The target is recombination protein RecR from Orientia tsutsugamushi.

Target sequence: MHKDSNIIDELIFSFAQLPGLGNRSARRIVLYLMQDKEVRIKNLNNQLTSVLNNIMECDYCGNLDIVSICNICKHSERDSSTIAVVESVADLWALERSKVFKGWYHVLGKTLSAVSGNDAVNSLKLPKLLNRIREYKVQEIILATNSTIDGQMTAFFVIDYLKDENLKISKLASGIPLGGELDYLDEGTLLAAFKARQSHDLL

Starting binder sequence: GERERRLSAAEQAQRNPAELRRRYAKLFARLIRDYLENGTGEEDLRRSLRQVRKDKEFFDFAMSFLSEEHRRQVEELLQ

Here is the predicted structure of the unmutated complex.
Amino acid sequence: MHKDSNIIDELIFSFAQLPGLGNRSARRIVLYLMQDKEVRIKNLNNQLTSVLNNIMECDYCGNLDIVSICNICKHSERDSSTIAVVESVADLWALERSKVFKGWYHVLGKTLSAVSGNDAVNSLKLPKLLNRIREYKVQEIILATNSTIDGQMTAFFVIDYLKDENLKISKLASGIPLGGELDYLDEGTLLAAFKARQSHDLL
Amino acid sequence: GERERRLSAAEQAQRNPAELRRRYAKLFARLIRDYLENGTGEEDLRRSLRQVRKDKEFFDFAMSFLSEEHRRQVEELLQ
């Protein structure tokens, strides 16, 4: 078995595995880094190491932060009566960039298609969500999953799980096209979706 | 013996995962139908079908809720 890979080729391959990058982009990035290794590689490596050593998942909502209870969950000005349920940290960050939502989050981390096994309730961290709803007397859950089939199925599953609780459940407005993902929407579209959100009764 | 009180949805999900899986299959079929009849999102539909098809038993059960015409459309998307 020939090893024609060297450390440069392995680095290119590692970058090419990242979302949104292909082999051509990965090569360009690696070449850029190598052109000034003492600044470009060293700074990147230091930043990656710092994240590696410090990043953790928030105990309450599943966000990524450098502390165990993230800055959103700690923030006293957040509206504790409302939780937005999102599929991923990326969706949470997109909503935060838009500044349209002032409540708390719950990050599912997966969709139902990713948990086709037996334990969807725990895999989506729903007991943790339910405990938080009850402890803090949350009044509204906003389903902010993506408009994809997976997101809609996951939203219906969450609705069904919570249907006997005394709370309002709503979904972001239908202005998001079928198959759309929140991370790719601009701030104005997200604002409109939150302002027009609709109550949802589960079958 | 069965309890007298109605179980909450949370308690029911804990006790009866097969029933939950059947409800999920029916819901998946409804979403497929909606996409096929109303139209945008073909790439999302194709991706979802390919992923779910990996669970053959679930996929076959979900397809059983579709008309024969919609099942043919699904087959075309999966080619």

Every structure and binding effect described here is predicted by computation, not measured.

The first step, S8A/S48Y, scores far below the starting design. Binder S48, in helix 3, rests against target I149, whereas the much larger tyrosine also reaches S113, D150 and M153. Loop position 8 loses target D164, and the binder settles differently, with helix 1 giving up contacts. Crowding at 48 is a plausible cause, though either swap could contribute.

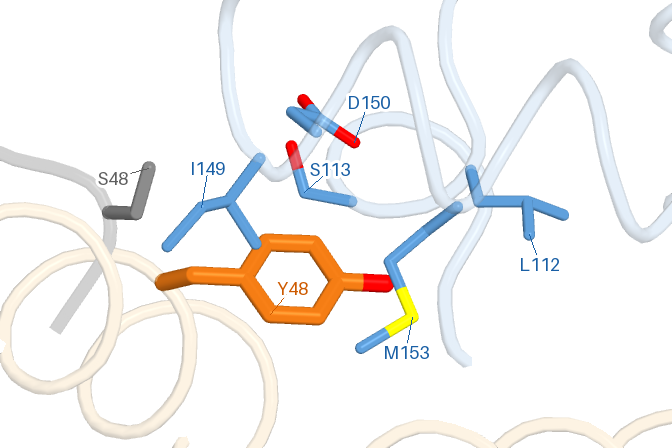
S48Y near target S113, I149, D150 and M153, with the old side chain gray, the new one orange and target residues blue. These views use one predicted model apiece and draw its polar contacts as dashes; the text goes by what most predictions agree on, which may be fewer bonds.

A9G/T40E, also made on the starting design, leaves the modelled interaction about unchanged. Glycine in helix 1 gives up alanine's contact with target K163 but keeps the backbone hydrogen bond to D164, which needs no binder side chain. Loop position 40 only grazes target L178 as either residue.

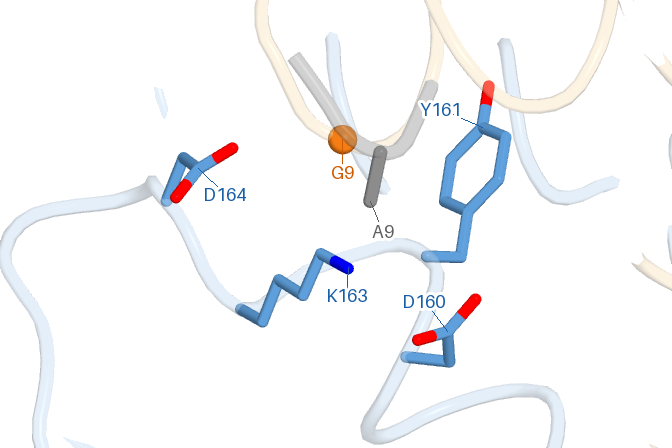
A9G beside target Y161, K163 and D164.

With A9G/L27F, the modelled interaction gets stronger, and this becomes the best design so far. Position 27, in helix 2, still lies against target M153 and F156, while binder Y24 gains F156 and G9 has no lasting contact. Since A9G made little difference in the previous pair, phenylalanine is the likelier cause: its broad ring may fit methionine and aromatic neighbors better than leucine does.

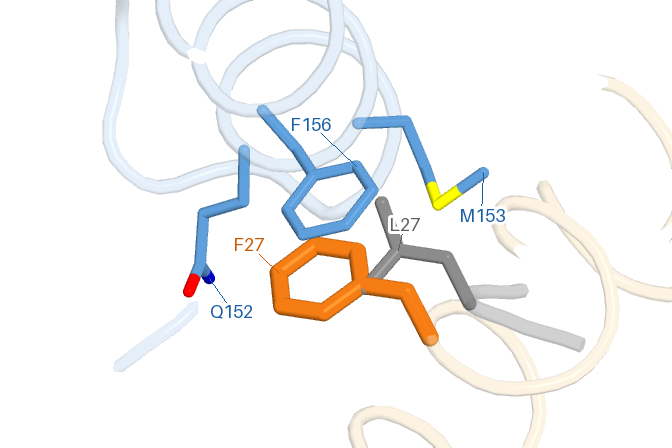
L27F with target Q152, M153 and F156.

P17I/Y24I scores slightly below that new best. Binder position 17 stays peripheral, and I24 keeps target F156 and F157 while adding L112. However, the binder moves, and its Y35 loses hydrogen bonds to target S147 and Q152. Isoleucine branches close to the backbone, which may suit this helical site less well.

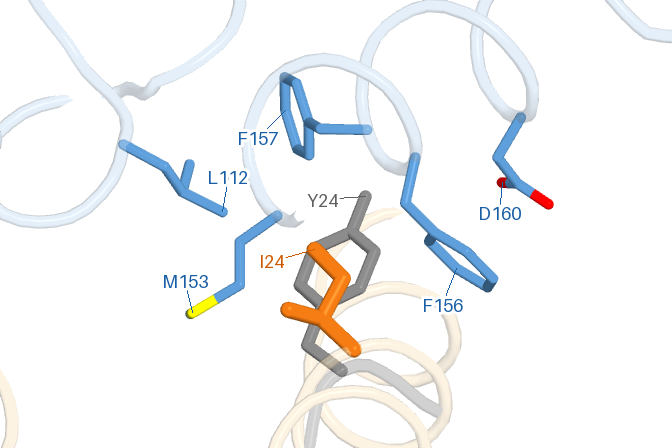
Y24I among target L112, F156 and F157.

A13S/Q14E makes no appreciable difference and is not kept. In helix 1, position 13 trades a faint contact with target Y161 for faint ones with D160 and K163, and E14 settles against target V121. Binder Y35 loses its hydrogen bond to target Q152, suggesting that this particular bond is dispensable.

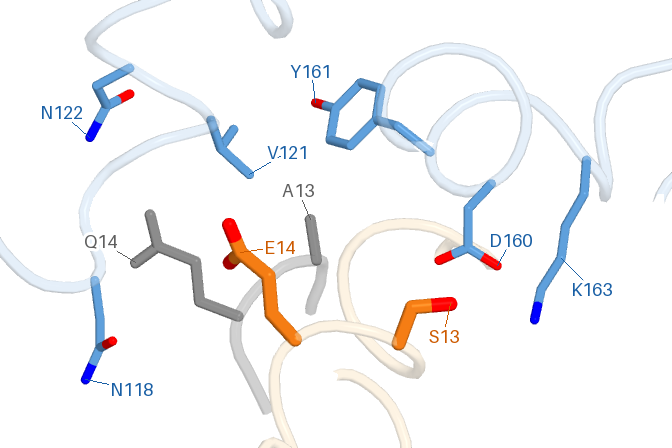
A13S/Q14E near target V121, D160, Y161 and K163.

The modelled interaction gets weaker with Q14E/S48Y. Binder E14 has no stable partner, while Y48 spreads from target I149 onto D150 and M153. Q14E was tolerated in the preceding step and both pairs containing S48Y have fared poorly, so suspicion falls on the tyrosine. Touching more of the target need not mean fitting it better.

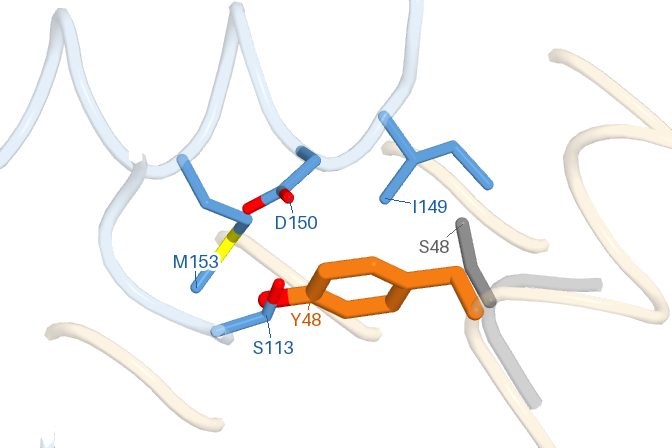
S48Y against target I149, D150 and M153.

Y35F/L77A probably scores below the best design so far. Binder Y35, in helix 2, lies against target I149 and L178 and hydrogen bonds to Q152 and the backbone of S147 and I149. Phenylalanine lacks the hydroxyl and retains only L178. Binder position 77 makes no regular target contact, so the lost bonds are the more direct explanation, although alanine could affect the binder's own fold.

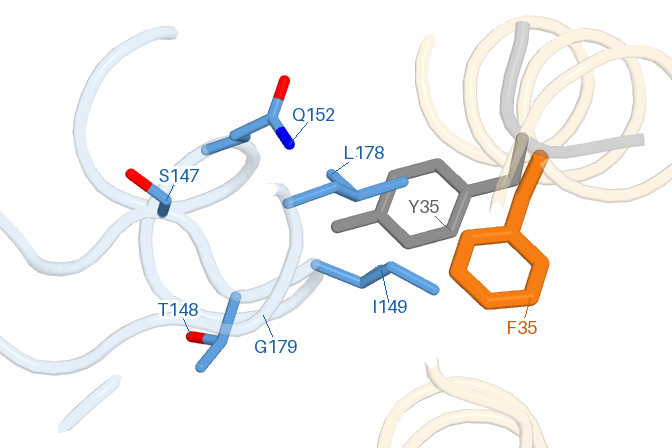
Y35F beside target S147, I149, Q152 and L178.

G41E/L45W makes the modelled interaction far weaker. Loop position 41 still only skims target L178, and W45, in helix 3, meets target I149 as leucine did. Yet the binder is displaced, and its F28 and Y35 both lose I149. Tryptophan may crowd this shared site, or losing a flexible glycine may strain the loop.

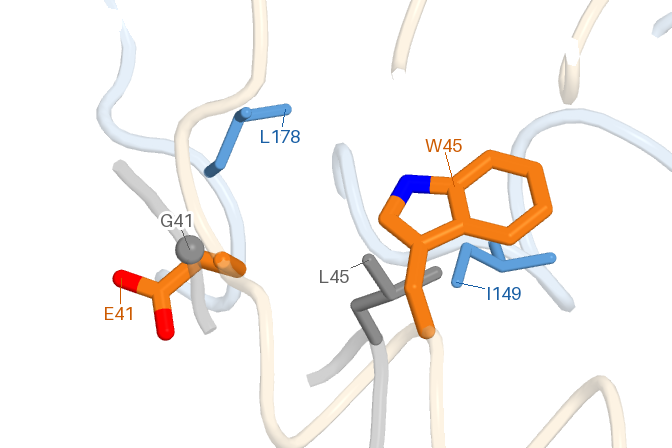
G41E/L45W with target I149 and L178.

F27D/Y35T scores below the best design so far. Binder D27 remains against target M153 and F156, placing a charge on a nonpolar surface where shedding water is likely costly. T35 hardly reaches target I149 and makes none of tyrosine's hydrogen bonds. The binder also repositions, and the two swaps' effects cannot be separated.

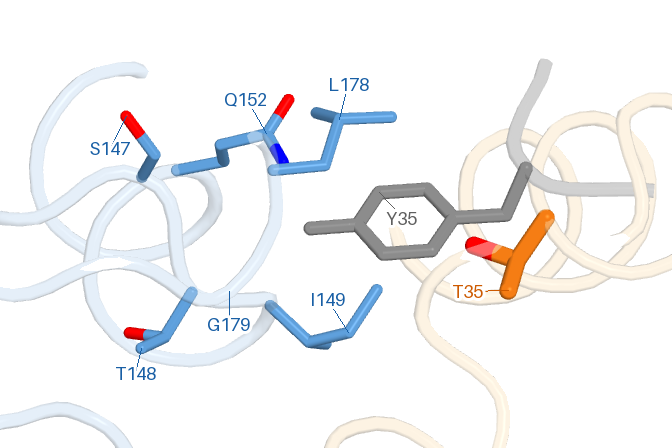
Y35T near target S147, I149, Q152 and L178.

Under Y35I/S48I, the modelled interaction weakens. Both isoleucines contact target I149, but the hydrogen bonds from position 35 disappear, the binder sits differently, and its F28 loses I149. Hydrophobic contact alone seems a poor substitute for tyrosine here, and added bulk at 48 may contribute.

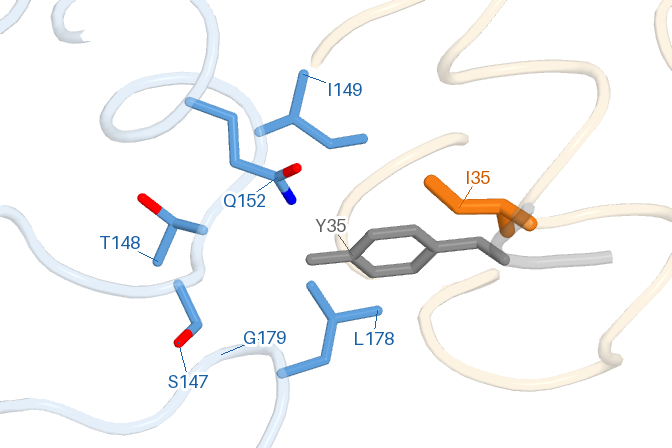
Y35I alongside target S147, I149, Q152 and L178.

Y24F/Y35H scores level with the best design so far, which stays in place. Binder F24 exchanges target F157 for L112, A114 and M153 while keeping F156. H35 touches target I149 without tyrosine's hydrogen bonds, and binder R47 gains a salt bridge to target D150. Those hydrogen bonds can thus be lost without a net penalty, perhaps because a polar ring is an acceptable replacement or because gains elsewhere compensate.

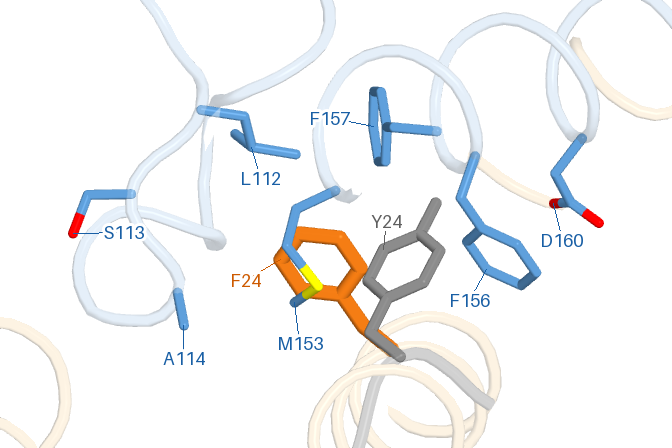
Y24F among target L112, A114, M153, F156 and F157.

Y24M/F27H strengthens the modelled interaction slightly, and both swaps are carried forward. Binder M24 keeps target F156 and F157 and adds M153, plausibly because a flexible, unbranched chain adapts to this nonpolar patch. H27 preserves a ring against target M153 and F156, and binder L20 gains target D160. This step alone cannot assign the benefit to either swap.

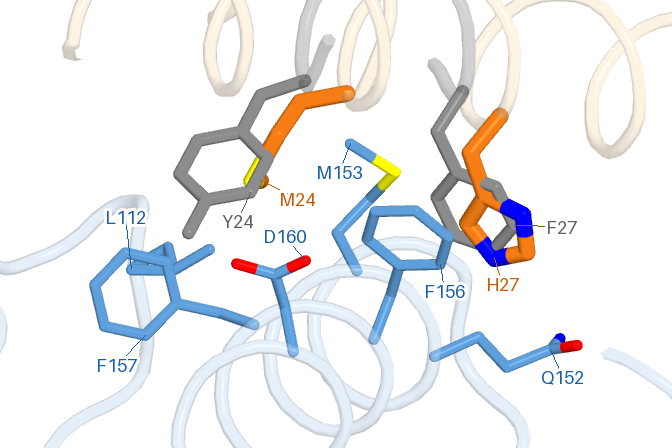
Y24M/F27H facing target M153, F156 and F157.

After A10P/D44H, the modelled interaction is much the same, and neither swap is retained. Binder D44, in helix 3, touches target T148 and G179 and hydrogen bonds to the backbone of I149. Histidine preserves that bond and the T148 contact, so a negative charge appears unnecessary. Binder P10 picks up target L130 and Y161, while Y35 loses bonds to the target backbone.

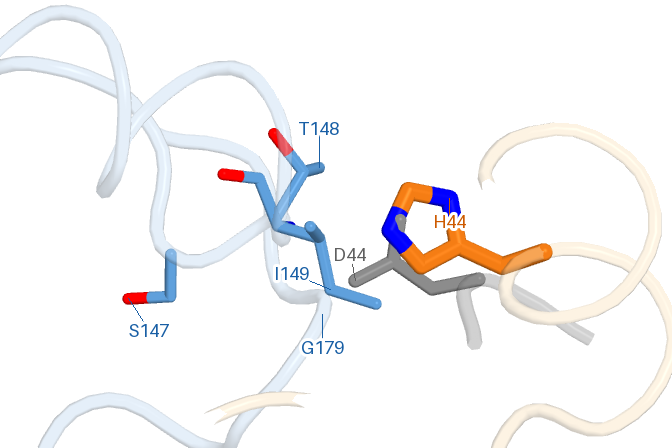
D44H beside target T148, I149 and G179.

A10K/D44T scores below the best design so far. Binder K10 only brushes target Y161, and T44 loses the bond to target I149, keeping a marginal contact with T148. The binder moves, and its Y35 loses backbone bonds to target S147 and I149. Threonine may be too short to hold the site as aspartate and histidine do.

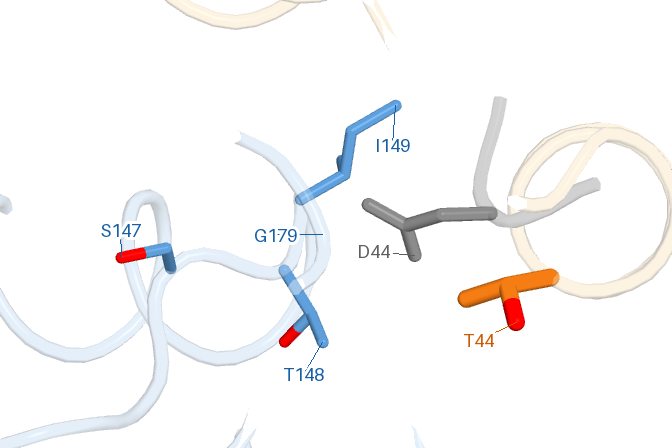
D44T near target S147, T148, I149 and G179.

M24V/D44T gives a weaker modelled interaction. Valine exchanges target M153 for L112, and binder H27 and L31 lose M153 as well. T44 again lacks the bond to target I149. Valine branches near the backbone, like the isoleucine tried at 24, and may share its drawback, but D44T could also account for the decline.

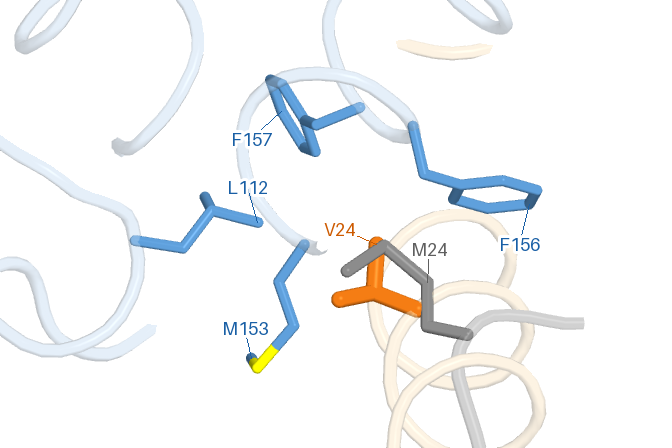
M24V with target L112, M153, F156 and F157.

H27F/R30K scores slightly above the best design so far and takes its place. The restored F27 touches target Q152 in addition to M153 and F156, while binder position 30 has no persistent contact as arginine or lysine. The larger, less polar ring is the likelier source of the gain, which would also suggest that methionine drove the earlier Y24M/F27H result.

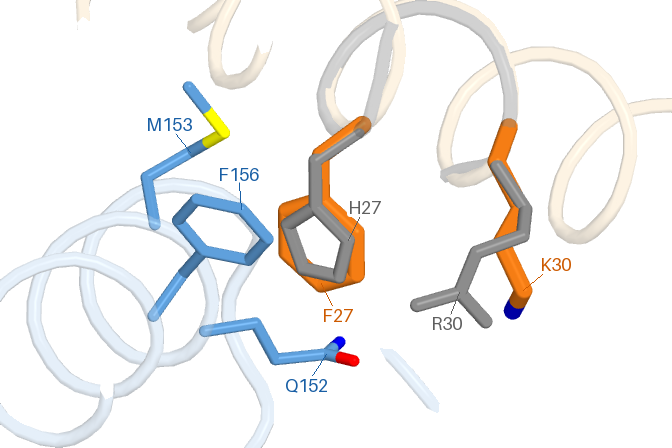
H27F/R30K shown with target Q152, M153 and F156.

With Q12D/S48V, the modelled interaction gets weaker. Position 12, in helix 1, turns a hydrogen bond with target K163 into a salt bridge, and V48 still meets target I149. However, binder L31 loses target I149 and M153, and binder M24 also loses M153. Even modest extra bulk at 48 may disturb the central packing, though Q12D is not ruled out.

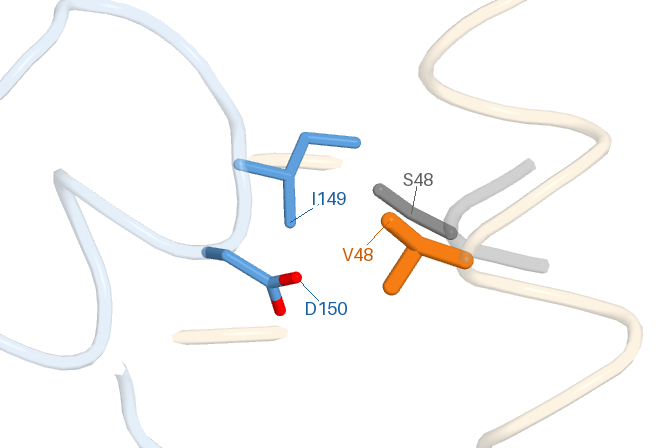
S48V next to target I149 and D150.

A10F/M24L scores about even with the best design so far and is not adopted. Binder F10 still touches target Y161 but loses the hydrogen bond between their backbones. L24 holds target M153 and F156 while releasing F157, so leucine appears to be a workable alternative to methionine.

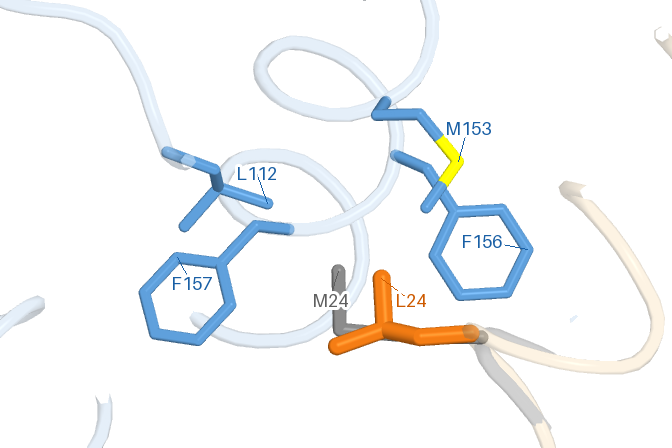
M24L among target M153, F156 and F157.

The best design overall carries A9G/Y24M/L27F/R30K and scores far above the start, with a confidently predicted interface.

Final binder sequence: GERERRLSGAEQAQRNPAELRRRMAKFFAKLIRDYLENGTGEEDLRRSLRQVRKDKEFFDFAMSFLSEEHRRQVEELLQ

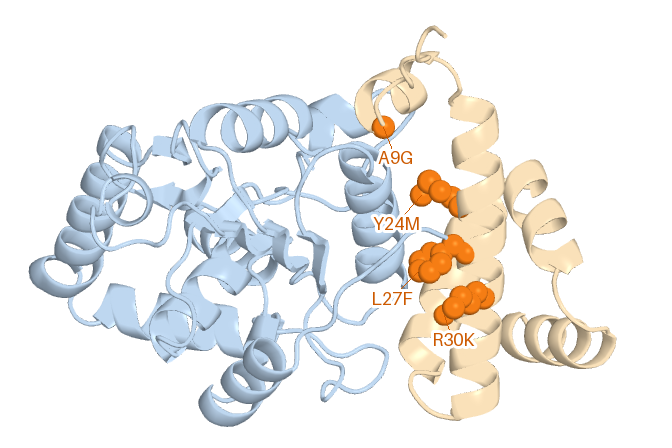
The final complex, with the target pale blue, the binder pale orange and the side chains that differ from the start as orange spheres.

The predictions favor a nonpolar face on binder helix 2, where L20, M24, F27, F28 and L31 cover target I149, M153, F156 and F157, flanked by a salt bridge from binder R23 to target D160. Position 27 appears best as phenylalanine, with histidine tolerated and aspartate disfavored. Position 24 suits methionine and accepts leucine or an aromatic ring, whereas designs with isoleucine or valine there score lower.

Around target I149, the predictions favor polar groups that reach the target backbone and restraint in side-chain size. Tyrosine at binder 35 supplies both packing and hydrogen bonds, and only the histidine variant keeps pace with it. Position 44 works as aspartate or histidine, with threonine best avoided. Serine is preferred at 48, where every larger residue tried accompanies weaker predicted binding, and G41 and L45 are safer left as they are. Helix 1 seems more permissive. Because the swaps come in pairs, these preferences remain inferences, firmest where the same pattern recurs with different partners.